# Nanobody variants against Secreted in xylem 11

The target is Secreted in xylem 11 from Fusarium oxysporum: MADVSVSIGLLGLAHAEDWDSCHCMRYPDTQTANWCATNFACGDMGPGYTIKPGGDCSRLNGKSISGPDFFNVCRKHDSGNREADSCCTRWVDGVVVQSDGCFK

The starting binder is a nanobody of 119 residues: QVQLQESGGGLVQAGGSLRLSCAASGYTSSIYMTAWYRQAPGKEREFVAAIADTGYTDYADSVKGRFTISRDNAKNTVYLQMNSLKPEDTAVYYCAAATFSALAASNYWGQGTQVTVSS

The predicted pose of the binder on its target:
């Protein structure tokens, strides 16, 4: 008999929280990245991440970006606006297939 | 490794000015952005101003028009000119550097310098 509850919990966490690249947003302009916050947030995430061309904090060598973790470090570097979000994307073959926080 | 040393803090009357300095040493070629943060007692650290190696600058709304960030590359030093100081600017000011080396980002922080603005 399969352990459905364990599988569902693990799957939900993995899909909802694992991203390939992220940046901090500048509130209220949800189309403009906060580059200072993004750079320092990326450094706070630790050695598994890097800044790629275009300015996003991106995963390095098999490490995904935890959405909740990145959002929390963005707020530490926000210009005092606690309503700012983070924009995260997942990529397959050079195409964005999933995003969160990018259109607020 | 990067080391940062702040200086220029002190006691000043409201309406006065101070200039903070952040001198960087070590592997300074890895620095692509330098920023000032501040922390008042009992409060969370907050962003003040940043300058990128490209010259791009950004400021917290609370300091725009009063503070100016600048850089002297020959001295590996970033400055924060603080004018029209207010008691609410009282805090420990920290310099921070965002660095990029070997595909990894890392942050470095100074020890802080106290700024006290009396009314």
């Amino acid at each position: 008999m399969a352990d459905v509850s364990v599988s569902i919990g693990l799957l939900g966490l993995a899909h909802a929280e694992d991203w390939d690249s992220c940046h901090c947003m500048r509130y209220p302009d949800t189309q403009t990245a906060n580059w200072c916050a993004t750079n320092f947030a990326c450094g706070d995430m630790g050695p598994g991440y890097t800044i790629k061309p275009g300015g996003d904090c991106s995963r390095l060598n098999g490490k995904s970006i935890s959405g909740p973790d990145f959002f929390n470090v963005c707020r530490k570097h926000d210009s005092g606006n606690r309503e700012a979000d983070s924009c995260c994307t997942r990529w397959v073959d050079g195409v964005v297939v999933q995003s969160d926080g990018c259109f607020k | 490794q990067v080391q940062l040393q702040e200086s220029g803090g002190g006691l000043v009357q409201a309406g006065g000015s101070l200039r903070l300095s952040c001198a960087a040493s070590g592997y300074t070629s890895s620095i692509y952005m330098t920023a000032w943060y501040r922390q008042a007692p009992g409060k969370e650290r907050e962003f003040v101003a940043a300058i990128a190696d490209t010259g791009y600058t950004d400021y917290a709304d609370s300091v725009k028009g009063r503070f100016t960030i600048s850089r002297d590359n020959a001295k590996n030093t970033v400055y924060l000119q603080m004018n029209s100081l207010k008691p609410e600017d009282t805090a420990v000011y920290y310099c921070a550097a965002a660095t990029f080396s070997a595909l990894a980002a890392s942050n470095y922080w100074g020890q802080g310098t106290q700024v006290t603005v009396s009314s």

The site centres on a helical stretch of the target that carries C36, N39, F40, G43 and D44. Target strand residues R26, Y49, T50 and I51 extend it, along with helical H77. All three of the binder's CDR loops take part, as does some of its framework. Residues are numbered sequentially along each chain, without an antibody numbering scheme.

Every structure and every effect on binding here is a computational prediction, and none is measured. Each mutant is made from the incumbent, the best design so far, and compared with it. Mutations are always in the binder.

1. A97V+F100H+L103A+N107I alters CDR3. Binder A97 and F100 graze target F40 and T50, respectively, and the L103 backbone hydrogen-bonds to target T50. Binder N107 lies against target F40 and G43 and hydrogen-bonds to the F40 backbone and to D44. The predicted effect on binding is unfavorable. The mutant cannot be placed reliably, and although the loss of the asparagine's amide is a plausible cause, no single mutation is isolated.

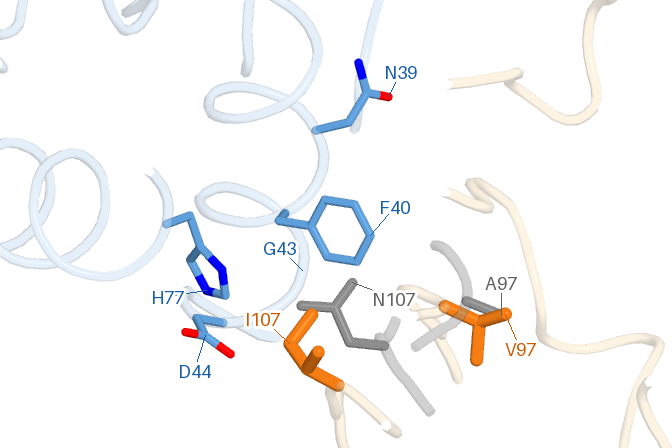
N107I and A97V are shown near target N39, F40, D44 and H77, with old side chains gray, new ones orange and target residues blue. Each close-up shows one of several predicted models, with close polar atoms joined by dashes; the text goes by what most predictions agree on, which may be fewer bonds.

2. A105Y replaces a CDR3 alanine whose backbone hydrogen-bonds to the backbone of target Y49. Provided A105Y is present, the binder's hold is expected to loosen. The new contacts are uncertain. Tyrosine retains the same backbone groups, so the difficulty may lie in accommodating its ring in this version of the loop.

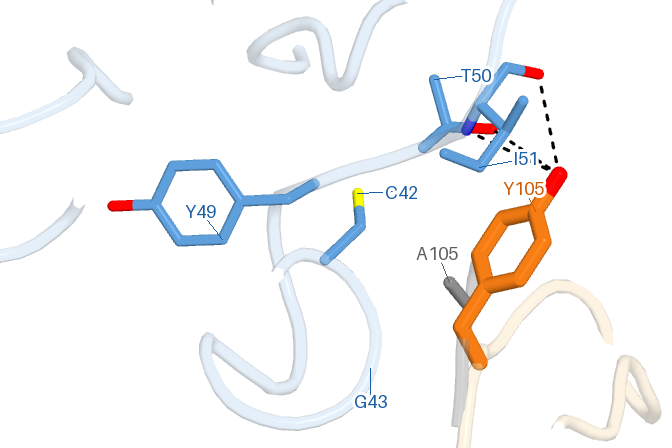
A105Y is shown with target C42, G43, Y49, T50 and I51.

3. M33W+F100Y+S101D+A104T changes CDR1 and CDR3. Binder M33 rests on target C36, N39 and F40, while F100 brushes target T50, A104 brushes target Y49, and S101 has no steady partner. With these mutations, the binder is predicted to hold the target more firmly, and the mutant becomes the incumbent. W33 covers target W35, C36 and N39, and Y100 hydrogen-bonds to target T50 and leans on I51. Binder D101 and T104 make no lasting contact, F47 leaves target C36, and the A105 backbone bond is lost. The broad indole and the new hydroxyl may outweigh those losses, but their contributions cannot be separated.

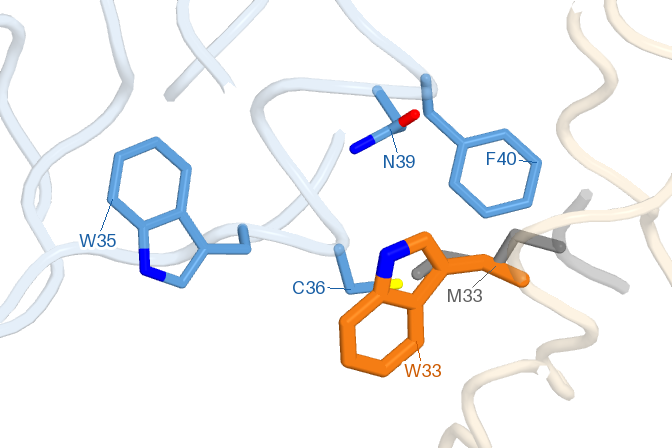
M33W is shown with target W35, C36, N39 and F40.

4. D58Q+Y59D+L103H+N107I changes CDR2 and CDR3. Binder D58 forms a salt bridge with target R26, which Y59 only grazes. L103 bonds to target T50, and N107 to target F40 and D44. In the prediction, the change seems to hurt badly, and no dependable pose emerges. Removing the salt bridge and the amide together probably deprives both loops of polar anchors.

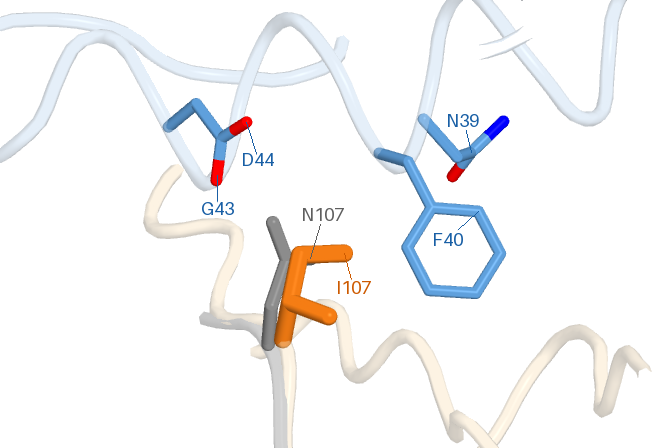
N107I, laid onto the earlier design's pose, is shown with target N39, F40, G43 and D44.

5. Y100L replaces the CDR3 tyrosine that hydrogen-bonds to target T50 and contacts I51. What this mutant does to predicted binding is improve it, and it becomes the incumbent. L100 keeps the contact with target I51 without the hydrogen bond, and binder A105 regains its backbone bond to target Y49. Leucine probably suits the aliphatic isoleucine while letting the loop settle against the strand.

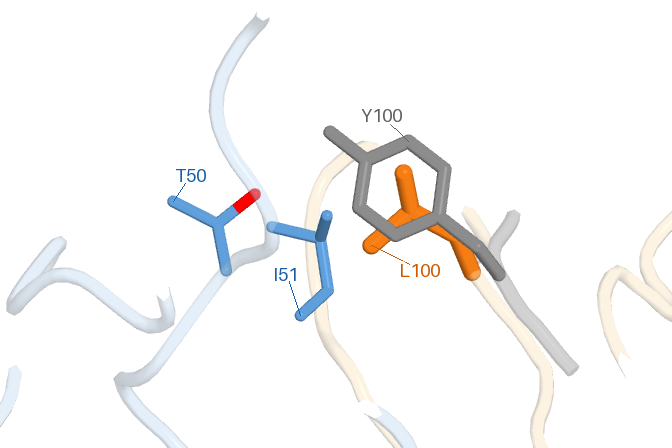
Y100L is shown with target T50 and I51.

6. A96G+L103G+T104R+A105F alters CDR3. Binder A96 touches target F40, L103 engages target T50 and L60, T104 skims target P47 to Y49 and L60, and A105 meets target C42 and Y49. On balance, the mutant looks like a wash in the model and is not kept. G96, G103 and R104 make only faint contact, whereas F105 spreads over target N39, C42, G43, T50 and I51. Binder Y32 also gains target I51, and binder W109 gains target F40. New packing apparently offsets the lost backbone bonds.

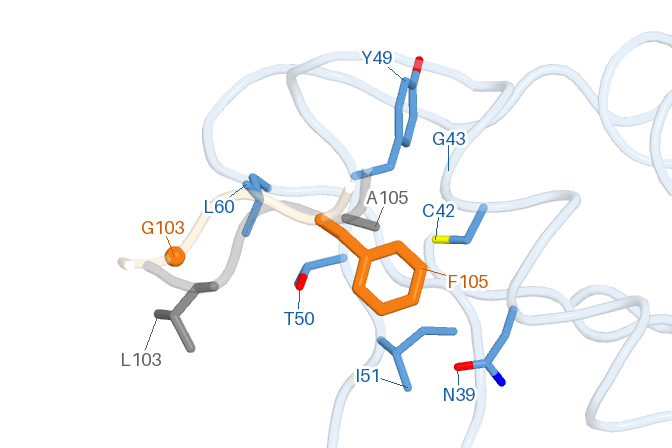
A105F and L103G are shown with target N39, C42, Y49, T50, I51 and L60.

7. A50Y replaces a CDR2 alanine that sits against target C36. The computed effect on binding is strongly unfavorable. The binder has no well-defined placement, which suggests that a space suited to a methyl group cannot take a phenol ring.

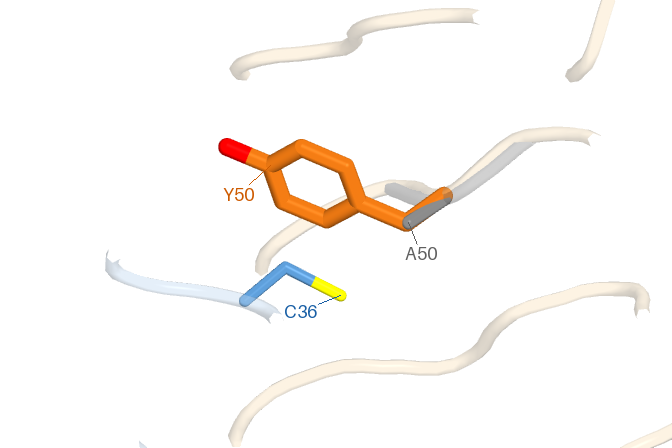
A50Y, laid onto the earlier design's pose, is shown with target C36.

8. D58G removes the CDR2 carboxylate that pairs with target R26. Provided D58G is present, the hold is predicted to loosen greatly. G58 has no steady target contact. Glycine offers nothing in place of the salt bridge and may also make the local backbone more flexible.

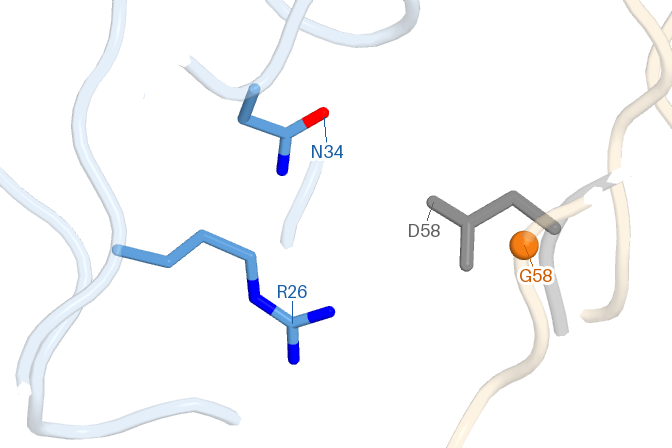
D58G is shown with target R26 and N34.

9. D58N exchanges the same partner of target R26 for a neutral amide. With D58N, the modelled binder holds the target less firmly. N58 only brushes target R26 and N34. Because asparagine nearly matches aspartate in size, the missing charge is the likely cause.

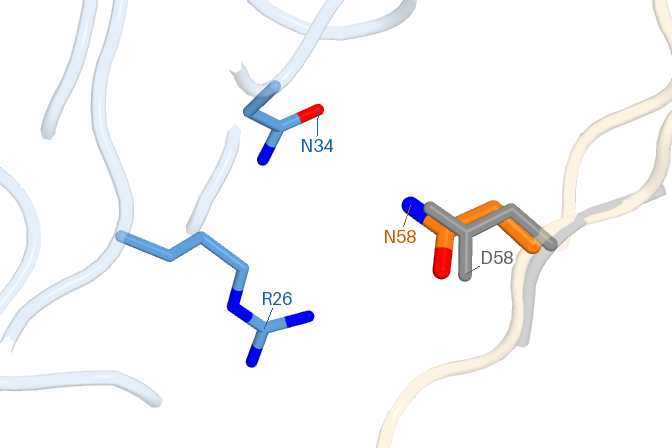
D58N is shown with target R26 and N34.

10. A98N replaces a CDR3 alanine lying on target N39 and F40. The change seems to do nothing to predicted binding, so the alanine stays. N98 keeps both contacts and hydrogen-bonds to the backbone of target N39, while binder Y32 and A105 reach target I51. The added contacts do not explain the tie, though the cost of stripping water from an amide might.

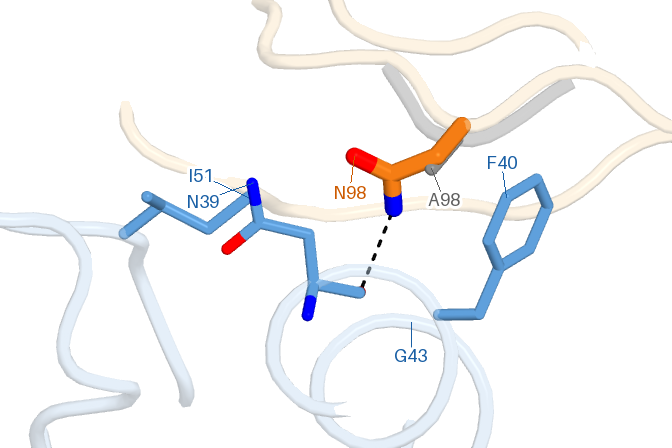
A98N is shown with target N39, F40, G43 and I51.

11. W33D replaces the CDR1 indole that covers target W35, C36 and N39. What it does to computed binding is essentially nothing, and the tryptophan is retained. D33 touches target C36, N39 and F40 and hydrogen-bonds to N39. Binder F47 and A60 gain contacts with target H77 and S79, respectively. A polar bond and added packing elsewhere may make up for the missing ring.

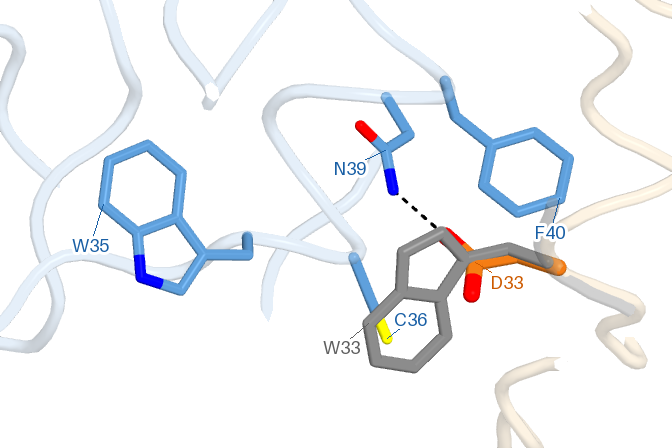
W33D is shown with target W35, C36, N39 and F40.

12. N107D puts a carboxylate in place of the CDR3 amide that bonds to the target's F40 backbone and D44. Frankly, the mutant looks like a long step backward in the prediction. Its pose is unresolved, but chemistry suggests a reason: a charged aspartate side chain cannot donate hydrogen bonds, and it would face a like charge on target D44.

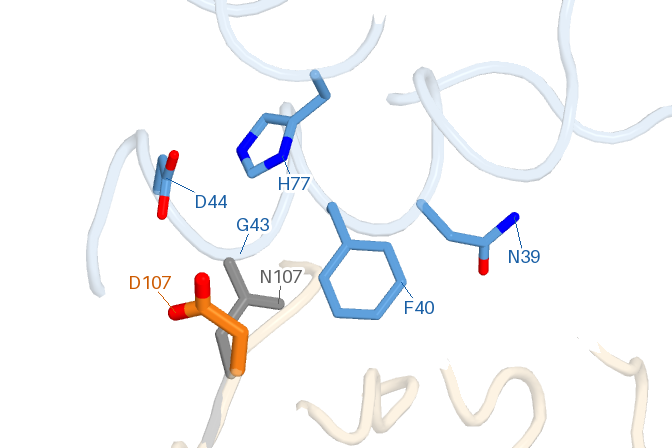
N107D, laid onto the earlier design's pose, is shown with target N39, F40, G43, D44 and H77.

13. A35V+A50T+A96S+S106T enlarges small residues in all three CDRs. Binder A35 and A96 lie against target F40, A50 meets target C36, and S106 skims target G43. The predicted effect is strongly unfavorable, with no trustworthy arrangement of the complex. Branched side chains may crowd the target helix, although the blame cannot be assigned to one position.

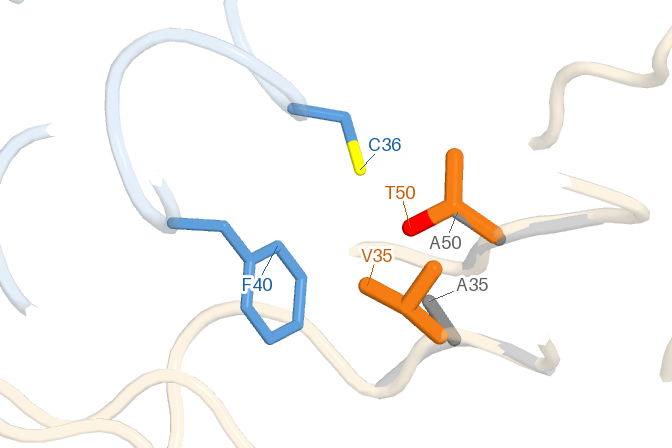
A50T and A35V, laid onto the earlier design's pose, are shown with target C36 and F40.

14. Y32P+A105S+S106M+N107E changes CDR1 and CDR3. Binder Y32 and S106 graze target N39 and G43, respectively. A105 engages target C42 and Y49, and N107 bonds to target F40 and D44. Provided these mutations are present, the hold is expected to loosen sharply. No new contacts can be assigned. Glutamate near target D44 is one suspect, and a proline constraining CDR1 is another.

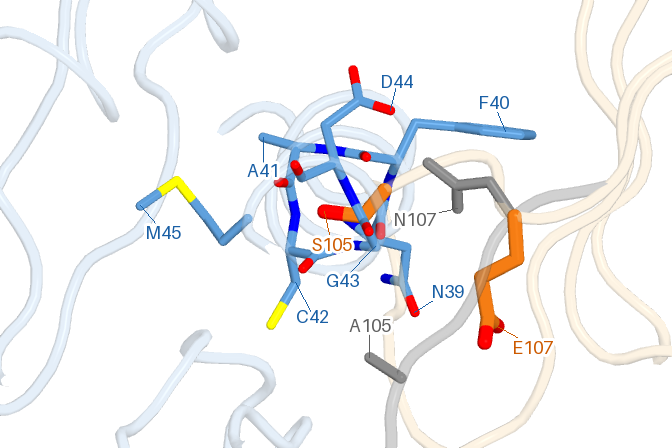
A105S and N107E, laid onto the earlier design's pose, are shown with target N39 through M45.

15. W33F+A35V+L103V+N107Y involves the same two loops. Binder W33 covers target W35, C36 and N39, A35 meets target F40, L103 engages target T50 and L60, and N107 bonds to target F40 and D44. With this set, the binder is predicted to hold the target far less firmly. Its placement is uncertain, but extra bulk at binder positions 35 and 107 could obstruct the fit around target F40.

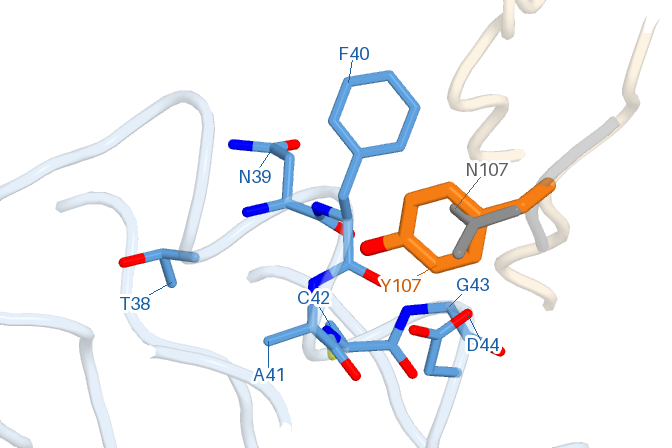
N107Y, laid onto the earlier design's pose, is shown with target T38 through D44.

16. D58W replaces the salt bridge partner of target R26 with a large aromatic residue. The change seems to leave modelled binding about where it is, and the aspartate stays. W58 rests against target R26 and N34. An indole can pack favorably with arginine, which may repay the lost charge in a way that glycine and asparagine cannot.

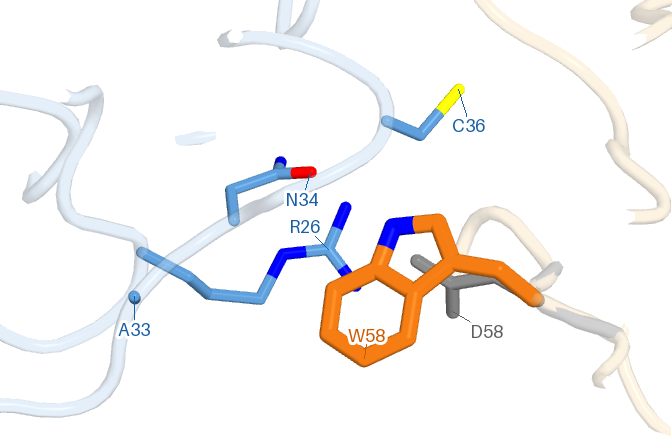
D58W is shown with target R26, A33, N34 and C36.

17. N107W replaces the asparagine that fits against target F40, G43 and D44. What this mutant does to predicted binding is reduce it severely. No settled pose results. The indole is probably too large for this close approach to the helix and cannot reproduce the amide's hydrogen bonds.

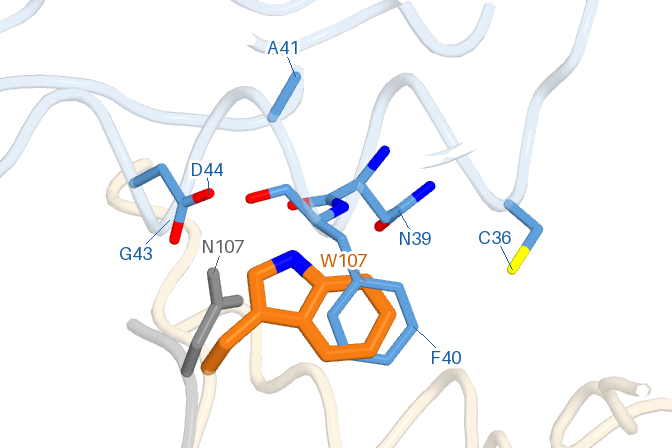
N107W, laid onto the earlier design's pose, is shown with target C36, N39, F40, G43 and D44.

18. D58E+A98Y+L103V+N107M changes CDR2 and CDR3. Binder D58 pairs with target R26, A98 lies on target N39 and F40, L103 engages target T50 and L60, and N107 bonds to target F40 and D44. In the model, the mutant looks like a major step backward. The contacts cannot be read with confidence. Loss of the amide may be enough to account for the result, and the tyrosine may add crowding.

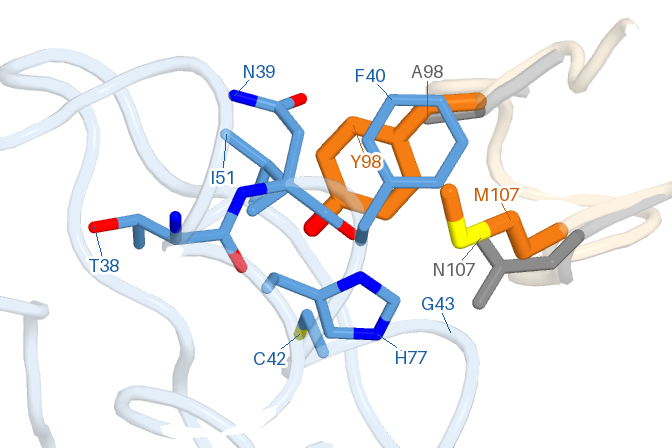
A98Y and N107M, laid onto the earlier design's pose, are shown with target N39, F40, G43, I51 and H77.

19. Y32N replaces a CDR1 tyrosine that only grazes target N39. The predicted effect on binding is favorable, and the mutant becomes the incumbent. N32 hydrogen-bonds to target N39. The shorter side chain probably turns a glancing contact into a well-matched polar one.

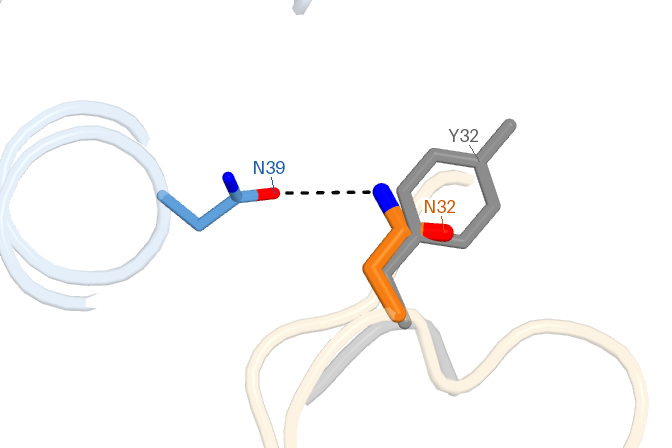
Y32N is shown with target N39.

The best design overall carries Y32N+M33W+F100L+S101D+A104T relative to the start. Its predicted binding is far better than that of the starting design, and its interface is modelled with confidence.

Its sequence is: QVQLQESGGGLVQAGGSLRLSCAASGYTSSINWTAWYRQAPGKEREFVAAIADTGYTDYADSVKGRFTISRDNAKNTVYLQMNSLKPEDTAVYYCAAATLDALTASNYWGQGTQVTVSS

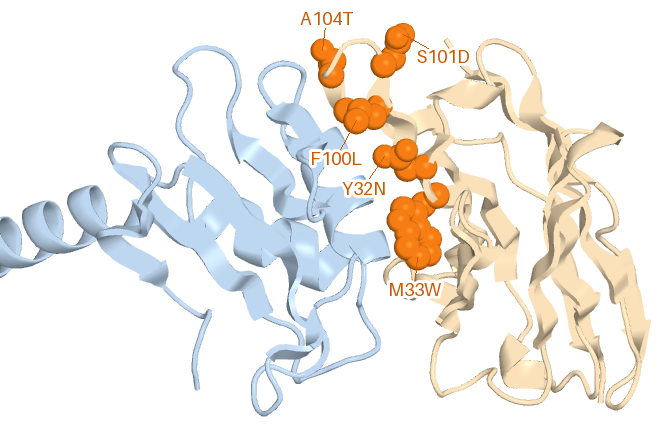
The whole final complex is shown with the target pale blue, the binder pale orange and the side chains that differ from the start as orange spheres.

The predictions favor a binder that fits closely around the target helix and anchors itself with specific polar groups. The clearest preference is for asparagine at binder position 107, bonded to the target's F40 backbone and D44. Aspartate and tryptophan each fare far worse there, and every combination that replaces the asparagine also loses. Alanine is favored at binder position 50, against target C36. Small residues also appear to suit binder positions 35 and 96, against target F40, though that evidence comes only from combined mutations.

Around this core, the predictions allow more choice. Binder position 58 needs a side chain that engages target R26, by charge as aspartate does or by packing as tryptophan does. Position 33 accepts tryptophan or aspartate, and position 98 alanine or asparagine. Asparagine is preferred to tyrosine at position 32, facing target N39, and leucine to tyrosine at position 100, facing target I51. Binder L103 and A105 supply backbone bonds to the target strand, and framework Y37, which is never varied, bonds to target H77.

The changes to avoid, on these predictions, are an acid or a bulky group at binder position 107, a large ring at 50, and a small neutral residue at 58. A ring at 105 calls for caution, since tyrosine alone loses ground and phenylalanine only breaks even alongside other mutations.